# Designing a minibinder against a DUF6314 protein

The target is a DUF6314 domain-containing protein from Mycosphaerellales, and the sequence used may represent a single domain of it.

Target sequence: MAPPTVAAAIFEGLKGSWRLRRSLNSQLSGFPSGIFEGVAQFRPRTPTAHSAAGELVYSEQGELKTDNGFTLKANRKYVYRYNADEDKISAWFVKEDTKAKDGEEEVDYLFHDLEIDAEGKGIAGRGEHLCVLDMYWAYYEFRLPKLAEVGASERMDVFGVRYKVKGPQKDYTSDTAYERTFSEDVAVL

Starting binder sequence: MEREKAGVKLKIEELPSDDPDIKILRITLEEGGKTLPFIHIDSPKYPDPDFHSVSVIAKSGTEIPVI

Predicted starting complex, target first:
């Protein structure tokens, strides 16, 4: 068996449950800045596209406490796909009318591909998306376990995502840190 | 538009924006005679990476949905 590629290892390493903390820093008055804390899951399912060797439904929920005193309860979902022929990870939006249908979320359109760079001191991923007039830049940082030292039994337990967003009504940075949680590792199939 | 629940009043105003495909929701919360400064939330006509759904949680714990 050939060892997994870096992208394949990242995709497998995302699977499961995570705690997250997100800093939102907005340059525009009124637009929320603050700290979001919550939980997220990358839940595997049978892929819904021929090109996908793997598919993870991403969901998060939590609370944003804004700098000006609001508490907002919020959630969102994406779908992540792994294409084995291209060795690529991609993130996709979910159709609005299926977001509440757990297990039946339908993929809408591409959010971004992850361009993986493992040449530096860590493993970085980058993506871009133009959402009509708003430009999104995604920056991922992953920490894969050392497979050769422990027989590939260790799992990725931290990663980070930064979004920079700029458009007519948006100018913010979002920094999210994820830490794996074991309390939600029990398989519920 | 106004939503009221358990002594909490949430005012949601749709404001124009320079982008015709985005509404800006100005949200004001009043509870116990106090009004918080407003906050803006985008409400685009298309799928958007910012929020799937949002509710405001008052000091009392009362939850009022926004989008």
């Amino acid at each position: 068996m050939a060892p997994p590629t870096v992208a394949a290892a990242i995709f497998e390493g995302l699977k499961g449950s995570w705690r997250l903390r997100r800093s939102l820093n907005s340059q525009l008055s009124g637009f929320p800045s603050g700290i979001f804390e919550g939980v997220a899951q990358f839940r595997p399912r049978t892929p819904t596209a021929h090109s996908a060797a793997g598919e993870l439904v991403y969901s998060e929920q939590g609370e944003l406490k804004t700098d000006n005193g609001f508490t907002l309860k919020a959630n969102r979902k994406y779908v992540y796909r792994y294409n084995a022929d291209e060795d690529k990870i991609s993130a996709w939006f979910v159709k609005e009318d299926t977001k509440a249908k757990d297990g039946e979320e339908e993929v809408d359109y591409l959010f971004h591909d992850l361009e993986i760079d493992a040449e530096g001191k860590g493993i970085a991923g980058r993506g871009e998306h133009l959402c009509v007039l708003d430009m999104y830049w995604a920056y991922y940082e992953f920490r894969l376990p050392k497979l050769a030292e422990v027989g590939a039994s260790e799992r990725m337990d931290v990663f980070g995502v930064r979004y920079k967003v700029k458009g007519p009504q948006k100018d913010y940075t979002s920094d999210t840190a994820y830490e794996r949680t074991f309390s939600e590792d029990v398989a519920v199939l | 538009m106004e939503r009221e629940k358990a002594g909490v009043k949430l005012k949601i105003e749709e404001l124009p924006s320079d982008d015709p495909d985005i509404k800006i929701l100005r949200i004001t919360l009043e509870e116990g005679g106090k009004t918080l400064p407003f906050i803006h939330i985008d409400s685009p006509k298309y799928p958007d990476p910012d929020f799937h759904s949002v509710s405001v949680i008052a000091k009392s714990g009362t939850e009022i949905p926004v989008i």

All structures and effects on binding described here are computer predictions, and none comes from experiment.

## The rim of the interface and the fourth strand

The first variant carries the binder mutation I22V and performs on a par with the starting design in silico. I22 lies in a loop and only grazes the target's D134, while the shorter valine makes no lasting contact. Little is lost with the missing methyl group, and the starting sequence remains the working design.

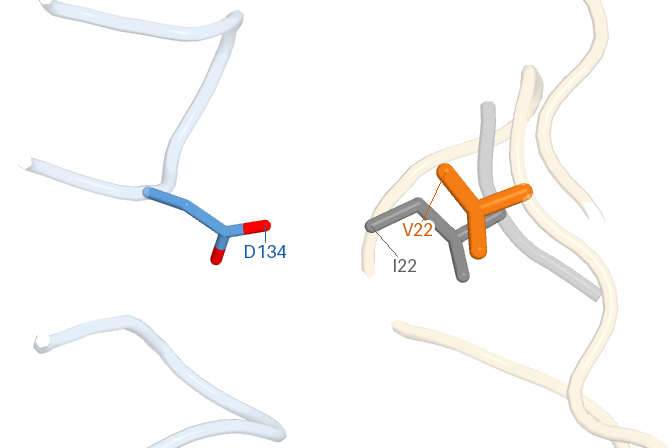
The I22V mutation near target D134, with the old side chain in gray, the new one in orange and target residues in blue. Throughout, dashed lines are the polar contacts of just the one model drawn; the text counts only contacts that most of the models share.

Next comes P37S, in the binder's fourth strand, which outperforms the working design in silico by a wide margin. The proline sits at the fringe of target N68 and F70, whereas the serine lies loosely beside target S29, G30 and F31. Neither makes a close contact, but the whole binder shifts. Binder I22 now rests against target V132, and binder E31 and K34 reach target F70. In exchange, binder D19 leaves target L133, binder I24 leaves target Q169, and the backbone of binder F38 loses its hydrogen bond to target N68.

Proline restricts the backbone and lacks an amide hydrogen, so it often fits poorly in a strand. Removing it plausibly lets this segment settle into a better arrangement against the target. P37S enters the working design.

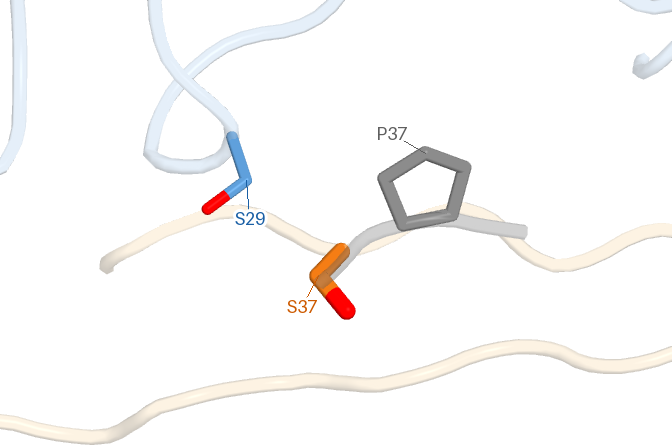
P37S beside target S29, with the old binder superimposed on the new pose.

## The paired strands and their surroundings

In the fifth strand of the binder, H52D outperforms the working design in silico. H52 pairs its backbone with that of target N75 and lies against target R76 and K99. Aspartate preserves these contacts, adding a salt bridge to target K99 and a hydrogen bond to the backbone of target K77. A short acidic side chain complements this basic patch better than a largely neutral histidine, which probably accounts for the gain. The mutation is carried forward.

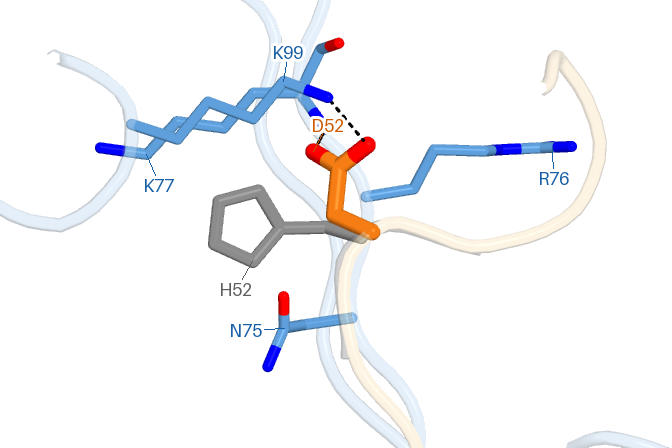
H52D among target N75, R76, K77 and K99.

R26L, in the binder's third strand, leaves performance in silico essentially unchanged. The arginine has only a glancing contact with target Q169, and leucine has no persistent partner on the target. In this design the position seems to contribute little, and R26 stays.

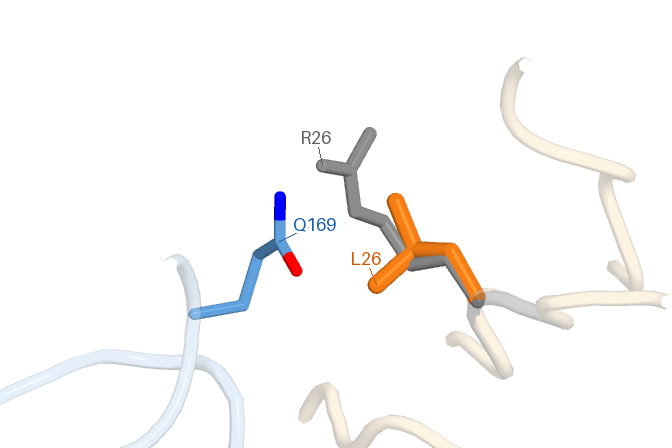
R26L near target Q169.

A variant combining I22V and I57E underperforms severely in silico. In the working design, binder I22 touches target V132, while binder I57 pairs its backbone with target T71 and rests its side chain on the same residue. The variant yields no reliable binding pose, so its contacts cannot be interpreted.

Suspicion falls on I57E, because I22V alone was harmless, although that test preceded the shift in pose. Isoleucine favors strand geometry and offers a nonpolar surface, and glutamate may serve less well in both respects. Neither mutation is kept.

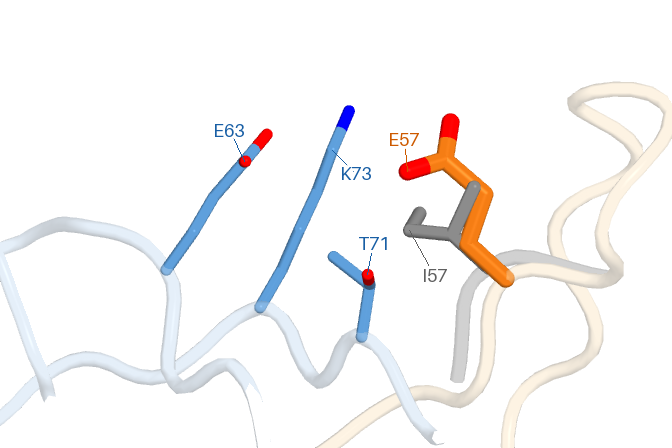
I57E with the target's E63, T71 and K73.

With S53K, the binder matches the working design in silico. S53, in the fifth strand, pairs with the backbone of target N75 and forms a further hydrogen bond to that residue. Lysine maintains the pairing, with the additional bond now involving backbone. The serine hydroxyl therefore appears dispensable, but lysine brings no advantage and is not adopted.

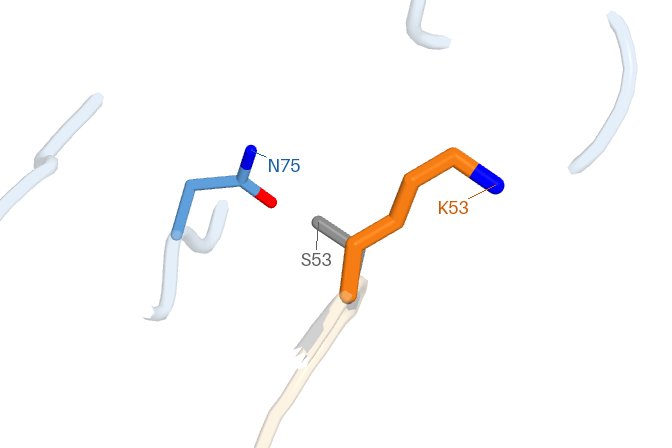
S53K opposite target N75.

The double mutation E30L and V54M neither outperforms nor underperforms the working design in silico. Binder position 30, in the third strand, only skims target F70 as either glutamate or leucine. At binder position 54, methionine takes over the valine's contact with target L72, while binder L36 loses its own contact with that leucine. The longer side chain may simply redistribute the hydrophobic packing. The working design stays as it is.

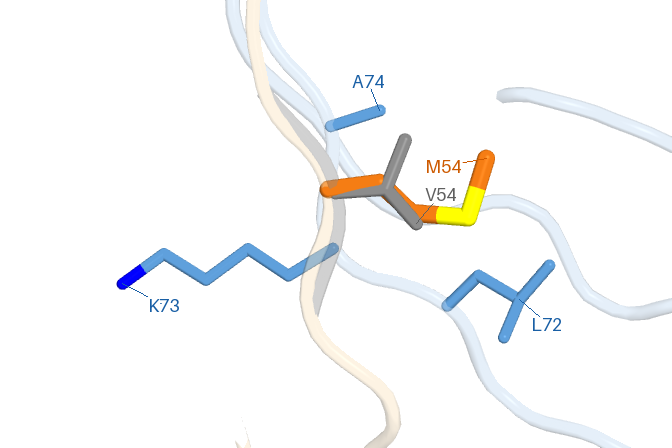
V54M alongside target L72, K73 and A74.

Introducing tyrosines through E30Y and F38Y makes the binder underperform markedly in silico. Binder position 30 loses its faint contact with target F70. Binder F38, in the fourth strand, lies only loosely near target S29 through P32, but its replacement presses against target P32, F70 and L72.

The pose shifts as well. Binder I24, L36 and Y46 gain contacts with target Q169, G69 and C131, respectively. Meanwhile, the contacts that arrived with P37S disappear: binder I22 leaves target V132, and binder E31 and K34 leave target F70. More contact at one residue can thus accompany a poorer predicted interface. The effects of the two tyrosines cannot be separated, and both are discarded.

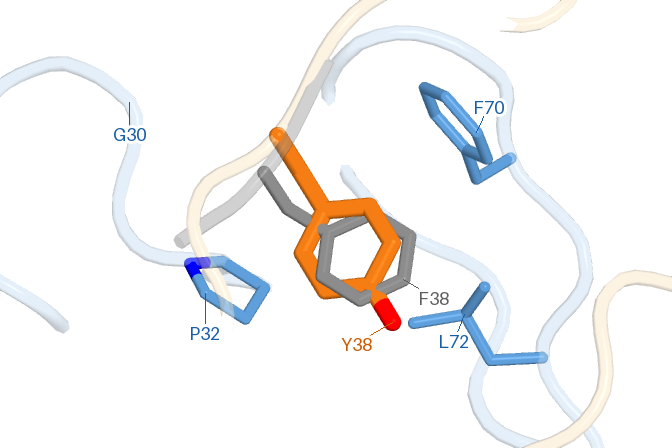
F38Y with target G30, P32, F70 and L72, with the old binder overlaid on the new pose.

K45F together with S55W makes no appreciable difference in silico. Binder loop position 45 remains at the edge of target Y109 with either side chain. At binder position 55, tryptophan retains the backbone pairing with target K73 and also leans against that lysine. Nearby, the hydrogen bond from binder S53 to target N75 switches to one involving backbone. The strand evidently has room for a large ring here, but the pair offers no net benefit and is set aside.

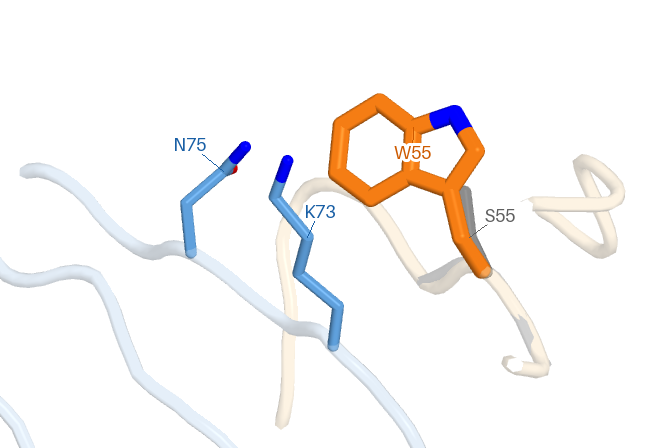
S55W next to target K73 and N75.

## The hydrophobic patch around target F70

The single mutation L36R underperforms the working design in silico by a large margin. From the binder's fourth strand, L36 nestles among target P32, T66, F70 and L72. Arginine retains only the contact with F70. Binder E31 and K34 also lose hold of that ring, and the backbone of binder T35 loses its hydrogen bond to target N68.

Other contacts appear, as binder F38 moves against target F70 and L72 and the backbone of binder S37 bonds to target N68, but they do not make up the loss. The likely explanation is that this mostly nonpolar hollow accommodates leucine well and offers little to a charged guanidinium group. L36 is retained.

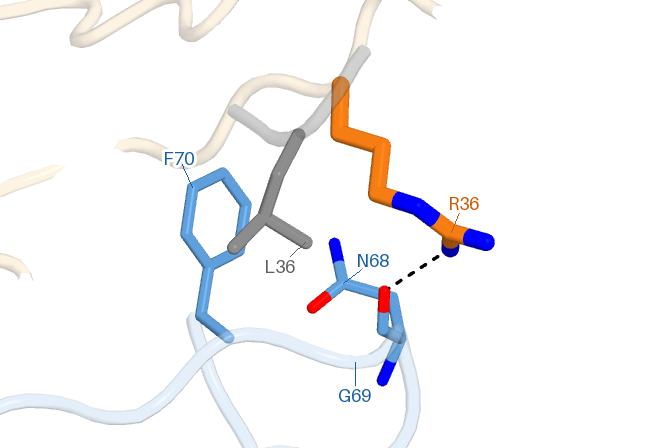
L36R near target N68, G69 and F70, with the old binder aligned to the new pose.

Two residues along, F38E also underperforms heavily in silico. The original phenylalanine makes only light contact with the target, and the glutamate gains a backbone hydrogen bond to target N68, so this position's own contacts do not explain the result. The clue lies elsewhere: although binder V56 gains contact with target F70, binder L36 comes away from target P32, T66 and L72.

F38 may support the local structure that holds L36 in its hollow. Such a role could be sensitive to added polarity, which would also fit the earlier variant containing F38Y. The working design keeps its phenylalanine.

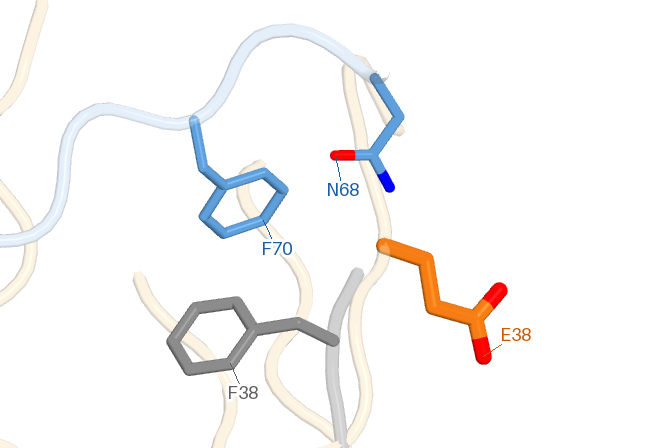
F38E near target N68 and F70, with the old binder placed over the new pose.

## The loop leading into the paired strands

F51M performs about as well as the working design in silico. Binder F51, in the loop just before the fifth strand, lies against target F31 and A74, and methionine reaches both. A flexible hydrophobic side chain seems able to stand in for the aromatic ring. With nothing gained, F51 remains.

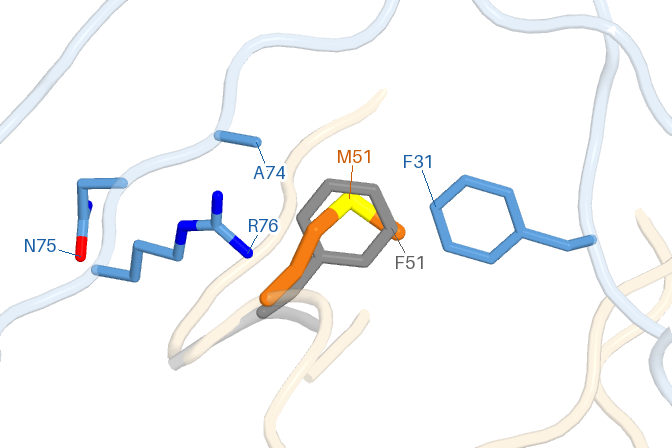
F51M with target F31, A74, N75 and R76.

Pairing D52V with V54I gives a variant that underperforms in silico. Valine at binder position 52 keeps the backbone pairing with target N75 and the contacts with target R76 and K99. However, it can form neither the salt bridge to K99 nor the hydrogen bond to the backbone of target K77. Isoleucine at binder position 54 meets target L72 just as valine does.

The lost interactions are those that H52D introduced, which points to D52V as the probable cause, though V54I is not tested alone. Both mutations are dropped.

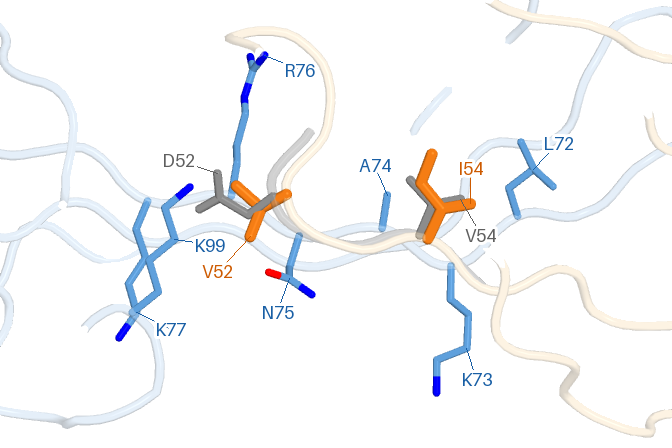
D52V and V54I facing target L72 through K77 and K99.

The combination of E31K and F51Y falls far behind the working design in silico. Binder E31, in the third strand, lies against target F70, whereas lysine finds no stable contact. Tyrosine at binder position 51 still touches target A74 but loses target F31.

The binder also moves. Its I27 reaches target F70 and its S37 engages target N68, but binder I22, K34 and T35 lose their contacts with target V132, F70 and N68, respectively. The charge reversal could unsettle the region around F70, or the tyrosine hydroxyl could be unwelcome at a site where nonpolar phenylalanine and methionine both fit. This variant cannot distinguish the two possibilities, and it is not carried forward.

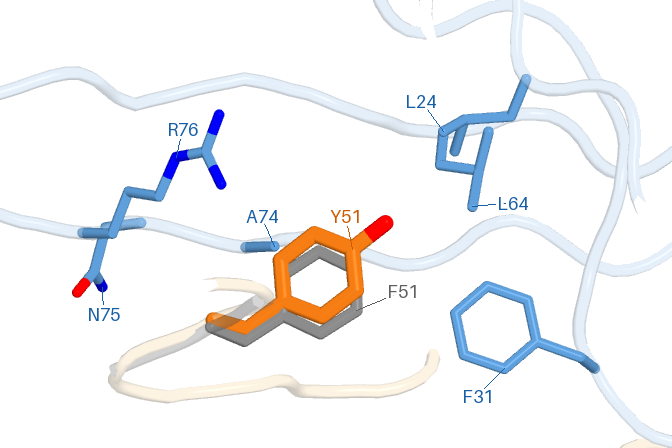
F51Y among target L24, F31, L64, A74, N75 and R76.

A variant with I22V and P47Q outperforms the working design in silico. Valine at binder position 22 preserves the contact with target V132. In the binder loop, P47 rests against target F93 and Y109. Glutamine keeps the F93 contact and forms hydrogen bonds to target K99, D108 and the backbone of V94, while a backbone hydrogen bond links it to Y109. Elsewhere, binder L15 comes to touch target Q169, and binder R26 forms a hydrogen bond with it.

The glutamine amide can both donate and accept hydrogen bonds, which suits a site offering acidic, basic and backbone partners. P47Q is the likelier source of the gain, since I22V was neutral in the starting design, but it is not tested alone. Both mutations are kept.

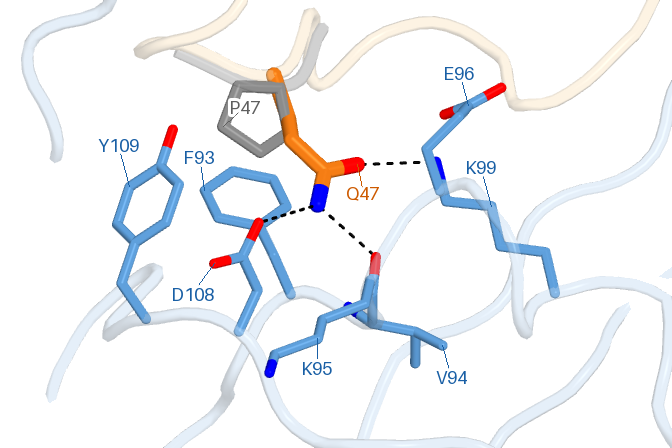
P47Q with target F93, V94, K95, E96, K99, D108 and Y109.

## The complete interface

The best design carries I22V, P37S, P47Q and H52D. It greatly outperforms the starting binder in silico, and its interface is predicted with confidence.

Final binder sequence: MEREKAGVKLKIEELPSDDPDVKILRITLEEGGKTLSFIHIDSPKYQDPDFDSVSVIAKSGTEIPVI

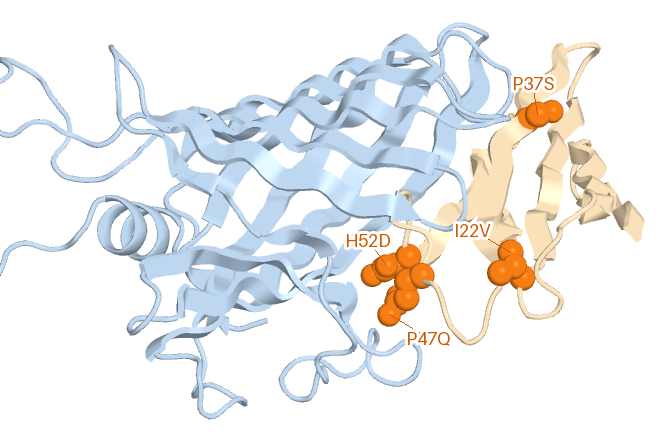
The final complex, with the target in pale blue, the binder in pale orange and the side chains that differ from the start as orange spheres.

The predictions favor a binder that lays a strand alongside target T71 through N75, here using residues 52 through 57. Binder positions 53 and 55 pair through their backbones and tolerate larger side chains. Hydrophobic residues at binder positions 54 and 56 cover target L72, and isoleucine appears safer than glutamate at 57. Beside this strand, the patch formed by target P32, T66, F70 and L72 favors leucine at binder position 36, probably supported by F38. Serine is strongly preferred to proline between them.

In the binder loop, the predictions favor a mixture of polar and nonpolar side chains. Glutamine at 47 supplies hydrogen bonds around target K99 and D108, a nonpolar residue at 51 meets target F31 and A74, and aspartate at 52 forms salt bridges with target R76 and K99. Binder P49 sits among target F93, F111, C131 and Y136, while binder D48 and D50 pair with target K170, although no variant tests these three positions.

The clearest changes to avoid are arginine at binder position 36, glutamate at 38 and a return to proline at 37. Less certainly, the predictions also argue against removing the acid at 52, and against the paired mutations E30Y with F38Y and E31K with F51Y, which both shift the pose and cost contacts with target F70.